Scientist: The target is hydroxymethylphosphonate dioxygenase: MNEKIELSLCDVLSLSKTPGERVTSLFELMQDHGQSFYDESVTQLEHALQAAHLAKTSHATMEQITAALLHDIGHFLMDEHDEQNHFLAEDWQHETVGAQQLAPFFGKAVTEPIFLHVPAKRYLCSVNADYFNGLSRASQRSYELQGGLMTDAEIAEFEQNPFHHTAVLLRRWDDGAKVKGLKVPDLQEYHTEVESCLEHS

The starting binder is a nanobody, numbered sequentially along its chain: QVQLVESGGGLVQAGGSLRLSCAASGSISSDPTMGWYRQAPGKQRELVATISSKGRTRYADSVKGRFTISRDNAKNTVYLQMNSLKPEDTAVYYCRHFVDTIYIFNLYWGQGTQVTVSS

Here is the predicted structure of the unmutated complex.
Amino acid sequence: MNEKIELSLCDVLSLSKTPGERVTSLFELMQDHGQSFYDESVTQLEHALQAAHLAKTSHATMEQITAALLHDIGHFLMDEHDEQNHFLAEDWQHETVGAQQLAPFFGKAVTEPIFLHVPAKRYLCSVNADYFNGLSRASQRSYELQGGLMTDAEIAEFEQNPFHHTAVLLRRWDDGAKVKGLKVPDLQEYHTEVESCLEHS
Amino acid sequence: QVQLVESGGGLVQAGGSLRLSCAASGSISSDPTMGWYRQAPGKQRELVATISSKGRTRYADSVKGRFTISRDNAKNTVYLQMNSLKPEDTAVYYCRHFVDTIYIFNLYWGQGTQVTVSS
């Protein structure tokens, strides 16, 4: 029997009856699927928690903290640790999948920064010539595979998005969330922030 | 907290030159990336040039080889030397101050200065 290689957040979360139960179900999914390595330094869950911690200690909003915690949720849904050679080529798809999967449950203040945080890398390389040299080799390679420098039109389009400010911050938190052995709060620390960002519809 | 004041715009014939200046004042807490954008009537605002805190530059393809960005850190001022001007360069030119760290992202705009290139 082939194991399901993708999860639907709609299926997982729609069975939950309260916002609190939805957060619990989301965190159980992240715990269960986040133990694979993100890179040589951290697991997927450790990376998510470090990004959320950077956001929180940077006095970010509840939506920004939630976006940081969930920014790589697409990787949790696709079980990508077995496909590391395809990781960089799939970055666009997984950021898009993550934002699309969250959209029934979270507003644009959470989902748009997640969608944009990969383009934010190209943006920062285009507007700040020193940024590229500070990227990891994996991030430099993904930048090149994603198209390298932005065109003038791409820069203008990115900057017109009302959430581009948050996308840039999230990109920086993402860049900094790779510290081996760093102790940060666990998922439960963020229960209130994530619950407050859930939309009732 | 940061104020940006552009100067140096005006009317110039095609093939001519202008030098734009943008002085920054106020509470500057870190070395910014500074840059120039422009917006022609009915068009989107577009990036023209940037210069990082370490002096690295980036230019839009449409201005490469004609425009030069530079900075004077002692005066907190950025310059745009515009040579070989074309009618297509006619726009309002805006100065931008850009600071991005894990703690803070600040983006400040000047009021803009008109550049008009006559044929």

Where does it sit?

Colleague: On a mostly helical surface. CDR2 meets target Asp130, while CDR3 reaches target Ser58, Tyr123 to Val127, and Glu159 to Trp173. All structures and outcomes here are computed predictions, not measurements.

Scientist: The first design has p.Thr33Lys in CDR1 and p.Phe105Leu in CDR3. Thr33 grazes target Val127 and Asn128; Phe105 rests on target His165, Val168 and Leu169. What happens?

Colleague: It scores far below the start, with no reliable placement. Lysine may be too long, or leucine may cover the hydrophobic patch poorly.

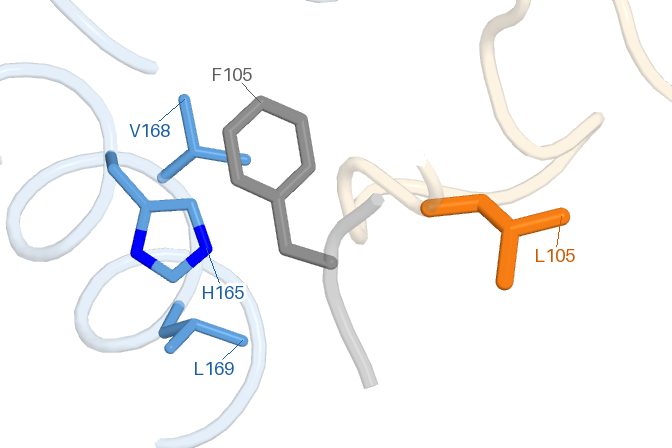
The p.Phe105Leu mutation overlaid on the starting pose by target His165, Val168 and Leu169, with the old side chain gray, the new orange and the target blue. In every panel, a dashed line is a polar contact in that particular model; the text follows the consensus of the predictions, so the two can differ.

Scientist: What about p.Thr33Val with p.Leu107Tyr? Leu107, in CDR3, only brushes target His164.

Colleague: This is predicted to bind much more tightly and becomes the baseline. Val33 packs against target Asn128, and Tyr107 hydrogen-bonds to target His164 while contacting His165. Binder framework Leu47 gains a backbone hydrogen bond to target Asp152. Both mutations plausibly fill loose spots.

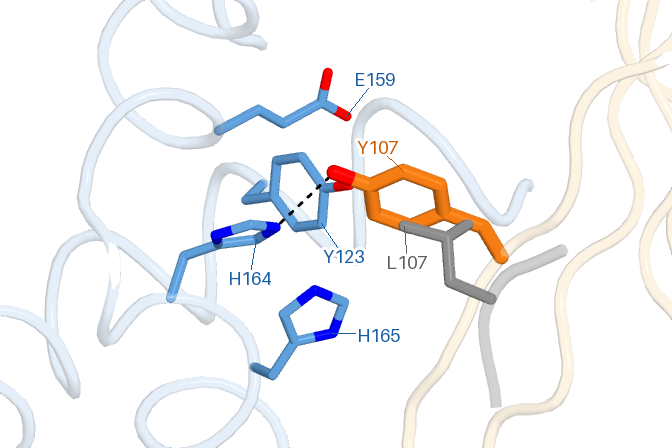
The p.Leu107Tyr mutation with target Tyr123, Glu159, His164 and His165.

Scientist: Next come p.Tyr103Glu and p.Phe105Tyr in CDR3. Tyr103 leans on target Ser58, and Phe105 now also touches target Tyr123.

Colleague: The score is essentially unchanged, so the baseline stays. Glu103 keeps the contact. Tyr105 hydrogen-bonds to target Tyr123 and His164, but binder Tyr107 loses His164, perhaps cancelling the gain.

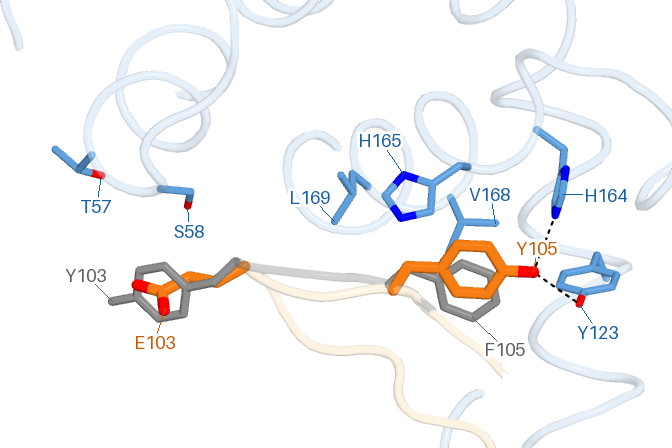
The p.Phe105Tyr and p.Tyr103Glu mutations with target Ser58, Tyr123, His164 and His165.

Scientist: And p.Phe105Tyr with p.Arg56Ser? Arg56, in CDR2, contacts target Ala129 and forms a salt bridge with Asp130.

Colleague: That pair is expected to hurt and is dropped. Ser56 offers Asp130 only a hydrogen bond. Since Tyr105 was tolerated in the previous design, the lost charge pairing is the likelier cause.

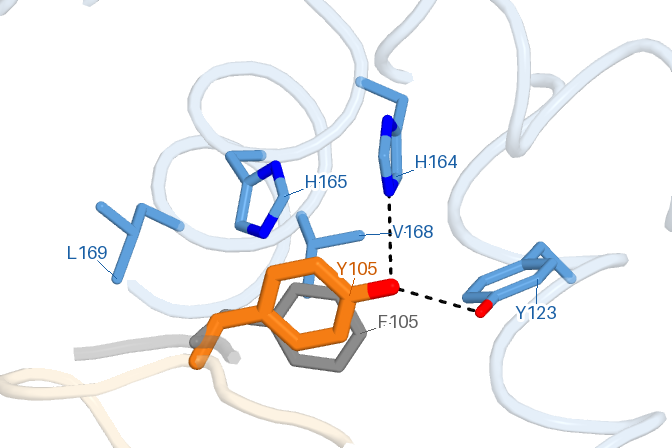
The p.Phe105Tyr mutation with target Tyr123, His164, His165, Val168 and Leu169.

Scientist: How do p.Lys54Tyr and p.Asn106Tyr fare? Lys54 in CDR2 lies against target Asp130; Asn106 in CDR3 skims target His165.

Colleague: They score level with the baseline and aren't kept. Each tyrosine hardly reaches the old residue's partner, so the rings seem to add little.

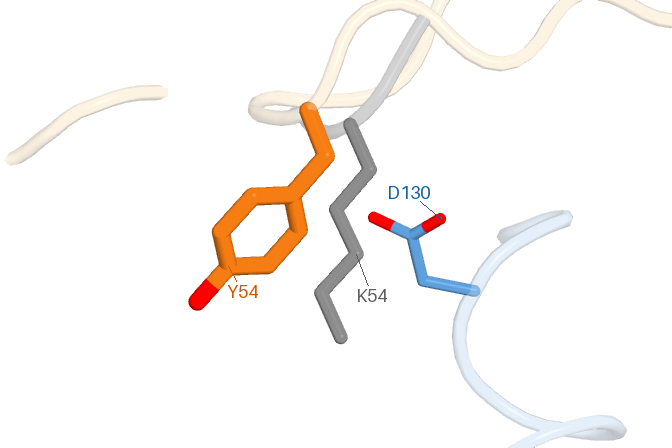
The p.Lys54Tyr mutation beside target Asp130.

Scientist: Suppose those positions shrink, with p.Lys54Ser and p.Asn106Ala?

Colleague: Predicted binding is about the same, and the baseline holds. Ser54 and its binder neighbour Ser53 hydrogen-bond to target Asp130, while Ala106 has no lasting contact. Both mutated positions look permissive.

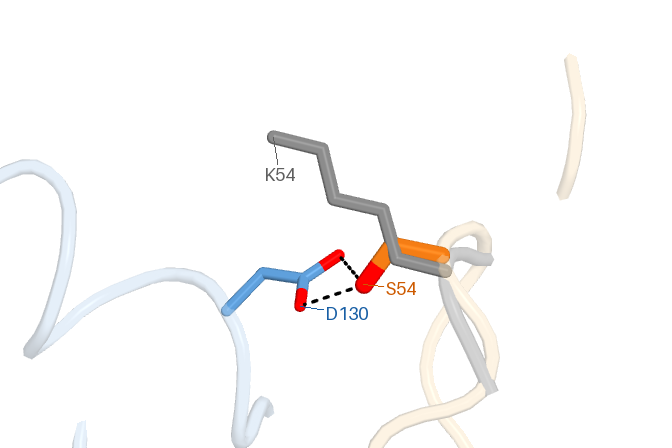
The p.Lys54Ser mutation beside target Asp130.

Scientist: Now take p.Pro32Ala with p.Tyr103Glu. Pro32, in CDR1, has no stable contact, and Tyr103 touches target Ser58.

Colleague: This design scores above the baseline and replaces it. Ala32 stays clear of the target and Glu103 still meets Ser58, so their contacts don't explain the gain. New packing elsewhere, including binder Ile102 against target Leu54, suggests the loops settle differently.

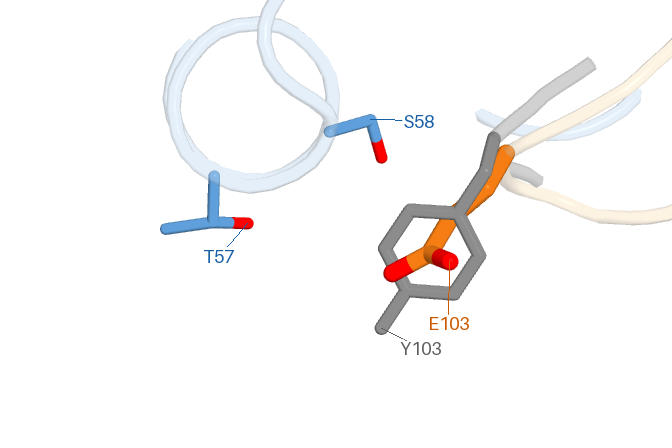
The p.Tyr103Glu mutation with target Thr57 and Ser58.

Scientist: Consider p.Arg58Phe, p.Arg96Trp, p.Ile102Phe and p.Tyr107Ser together. In CDR2, Arg58 hydrogen-bonds to target Cys125's backbone. In CDR3, Arg96 pairs with target Glu159, Ile102 packs against target Leu54 and Trp173, and Tyr107 bonds to target His164.

Colleague: The set is expected to hurt badly and is discarded. No dependable pose emerges. Trading several polar anchors away while adding three bulky rings may be too much, though no single mutation can be blamed.

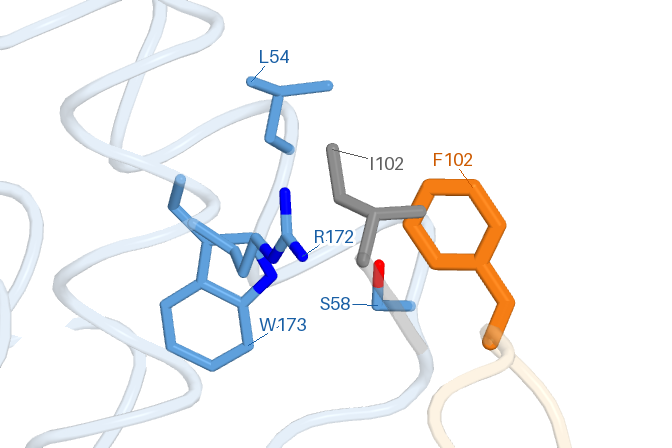
The p.Ile102Phe mutation overlaid on the baseline pose by target Leu54, Ser58, Arg172 and Trp173.

Scientist: What of p.Phe98Leu and p.Thr101Ile in CDR3? Phe98 covers target Tyr123, Leu124 and Val127; Thr101 lightly touches target Leu169 and Arg172.

Colleague: They score far below the baseline, which stays. The placement is too uncertain to read contacts. Leucine's shape may fit poorly, or isoleucine may disturb the loop.

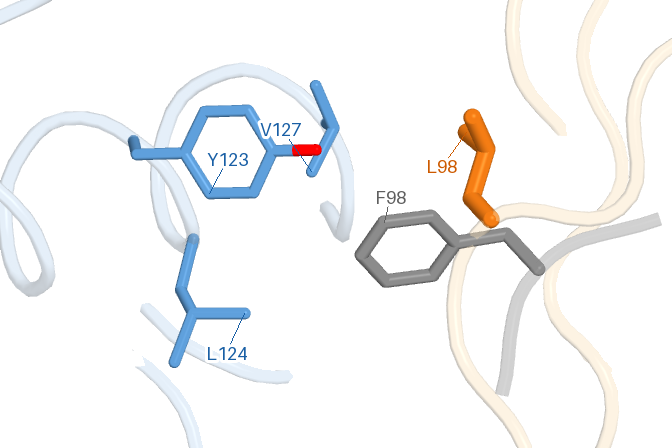
The p.Phe98Leu mutation overlaid on the baseline pose by target Tyr123, Leu124 and Val127.

Scientist: Then p.Ser52Gly and p.Ile102Leu? Ser52, in CDR2, hydrogen-bonds to target Asp130, and Ile102's backbone bonds to target Ser58 and Trp173.

Colleague: The prediction hardly moves, so neither is adopted. Leu102 preserves both backbone bonds and packs against target Arg172 and Trp173. Gly52 loses its bond, but binder Ser53's backbone picks up Asp130, possibly compensating.

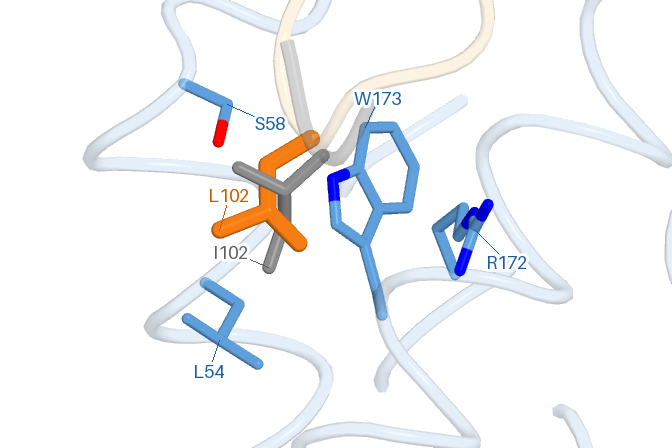
The p.Ile102Leu mutation with target Leu54, Ser58, Arg172 and Trp173.

Scientist: Another design combines p.Ser52Asn, p.Arg56His, p.Phe105Leu and p.Tyr107Phe. The first two positions hold target Asp130, Phe105 spans target Tyr123 to Leu169, and Tyr107 bonds to target His164.

Colleague: It is predicted to bind much more weakly and is set aside. Asn52 and His56 hydrogen-bond to Asp130, but the salt bridge disappears. Leu105 keeps only target Val168 and Leu169, and Phe107 lacks the hydroxyl for His164. These losses probably add up.

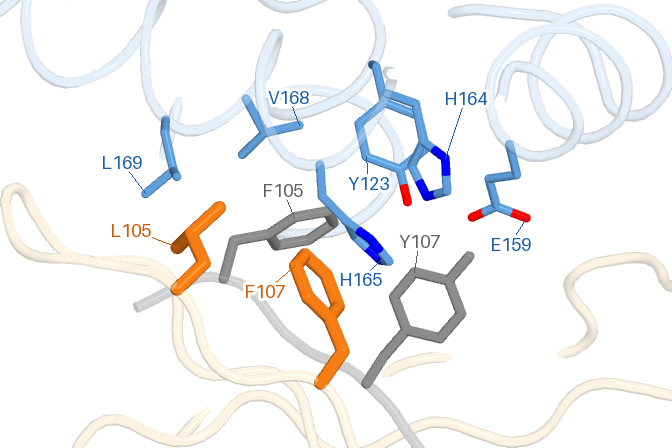
The p.Phe105Leu and p.Tyr107Phe mutations with target Tyr123, His164, His165, Val168 and Leu169.

Scientist: How about p.Phe98Ile, p.Ile104Thr, p.Phe105Tyr and p.Asn106Arg, all in CDR3? Both phenylalanines pack against target Tyr123 and its surroundings, Ile104 grazes target Leu169, and Asn106 has no consistent partner.

Colleague: Together they are expected to help, giving a new baseline. Tyr105 hydrogen-bonds to target Tyr123 and still covers Val168 and Leu169. Ile98 retains only target Val127, Thr104 remains marginal, and Arg106 finds no partner. The hydroxyl may contribute, but earlier Tyr105 designs gained nothing, so credit goes to the combination.

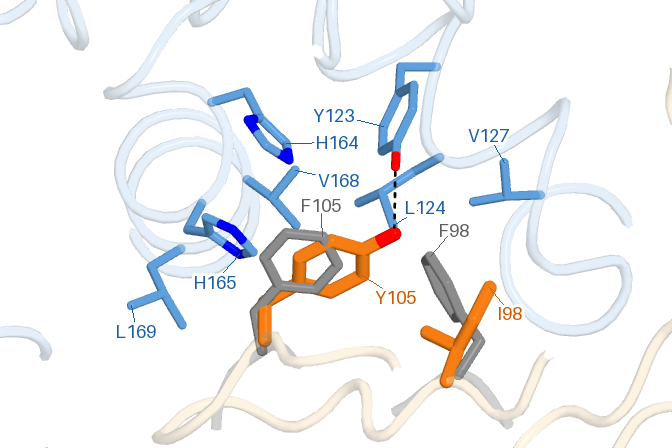
The p.Phe105Tyr and p.Phe98Ile mutations with target Tyr123, Val127, Val168 and Leu169.

Scientist: What do p.Val33Glu and p.Asp100Glu do? Val33 sits against target Asn128. Asp100, in CDR3, hydrogen-bonds to Asn128 and forms a salt bridge with target Arg172.

Colleague: The design falls far below the baseline's score and isn't retained. Glu100 keeps the salt bridge but loses Asn128. Glu33 reaches target Ala129's backbone, yet a charge near acidic target Asp130 may be costly.

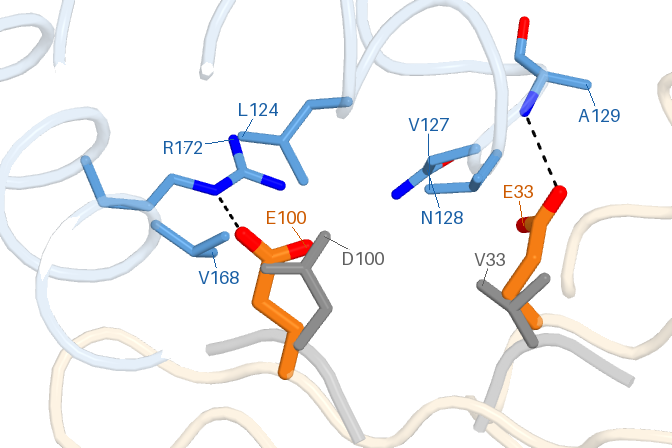
The p.Asp100Glu and p.Val33Glu mutations with target Asn128, Ala129 and Arg172.

Scientist: And p.Glu103Asp with p.Tyr105Pro? Glu103 touches target Ser58; besides its ring contacts, Tyr105 makes a backbone hydrogen bond to target His165.

Colleague: Much weaker binding is predicted, without a trustworthy pose, so the baseline stands. Proline removes both the aromatic ring and the backbone NH, making it the likelier culprit.

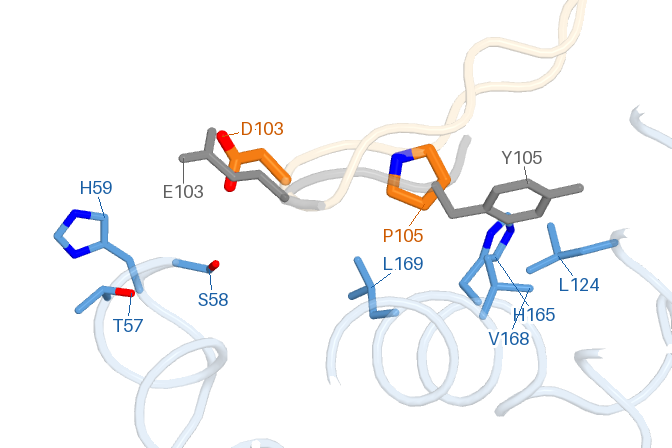
The p.Tyr105Pro and p.Glu103Asp mutations overlaid on the baseline pose by target Ser58, His165, Val168 and Leu169.

Scientist: What about p.Val33Thr and p.Arg58Ile? Val33 contacts target Asn128, and Arg58 bonds to target Cys125's backbone.

Colleague: This scores far below the baseline and is dropped. Thr33 hardly touches Asn128, and Ile58 packs against target Ala129 but cannot supply arginine's hydrogen bond. Binder Tyr107 also loses its bond to target His164. Either mutation could be responsible.

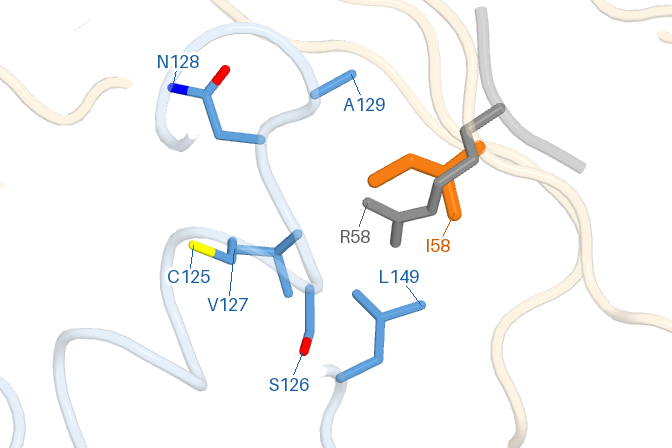
The p.Arg58Ile mutation with target Cys125, Val127, Asn128 and Ala129.

Scientist: Which design is best overall?

Colleague: The one carrying p.Pro32Ala, p.Thr33Val, p.Phe98Ile, p.Tyr103Glu, p.Ile104Thr, p.Phe105Tyr, p.Asn106Arg and p.Leu107Tyr. It has a confident modelled interface and is predicted to bind much more tightly than the start: QVQLVESGGGLVQAGGSLRLSCAASGSISSDAVMGWYRQAPGKQRELVATISSKGRTRYADSVKGRFTISRDNAKNTVYLQMNSLKPEDTAVYYCRHIVDTIETYRYYWGQGTQVTVSS

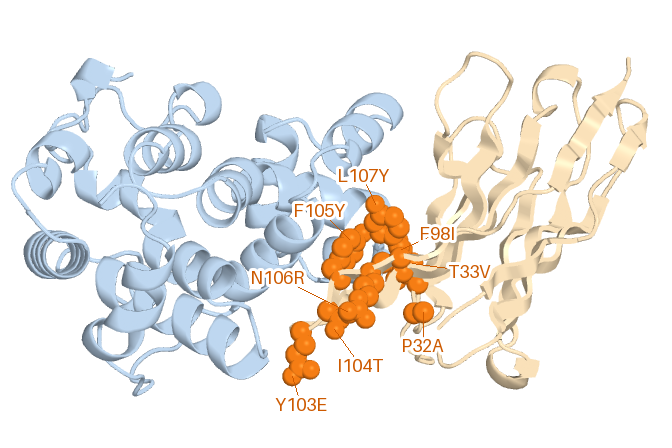
The final complex, with the target pale blue, the binder pale orange and side chains that differ from the start as orange spheres.

Scientist: So what does this target want?

Colleague: The predictions favor an aromatic at binder position 105 over target Tyr123, Val168 and Leu169, tyrosine at 107 for target His164, and valine at 33 against target Asn128. Hydrophobic side chains suit 98, against target Val127, and 102, against target Trp173.

They also favor keeping binder Arg56, Arg96 and Asp100 paired with target Asp130, Glu159 and Arg172 respectively, and binder Arg58 reaching target Cys125's backbone. Binder positions 54 and 106 tolerate variety. They disfavor charge at 33, leucine or proline at 105, and replacing those arginines, though every mutation came with others, so each preference is an inference.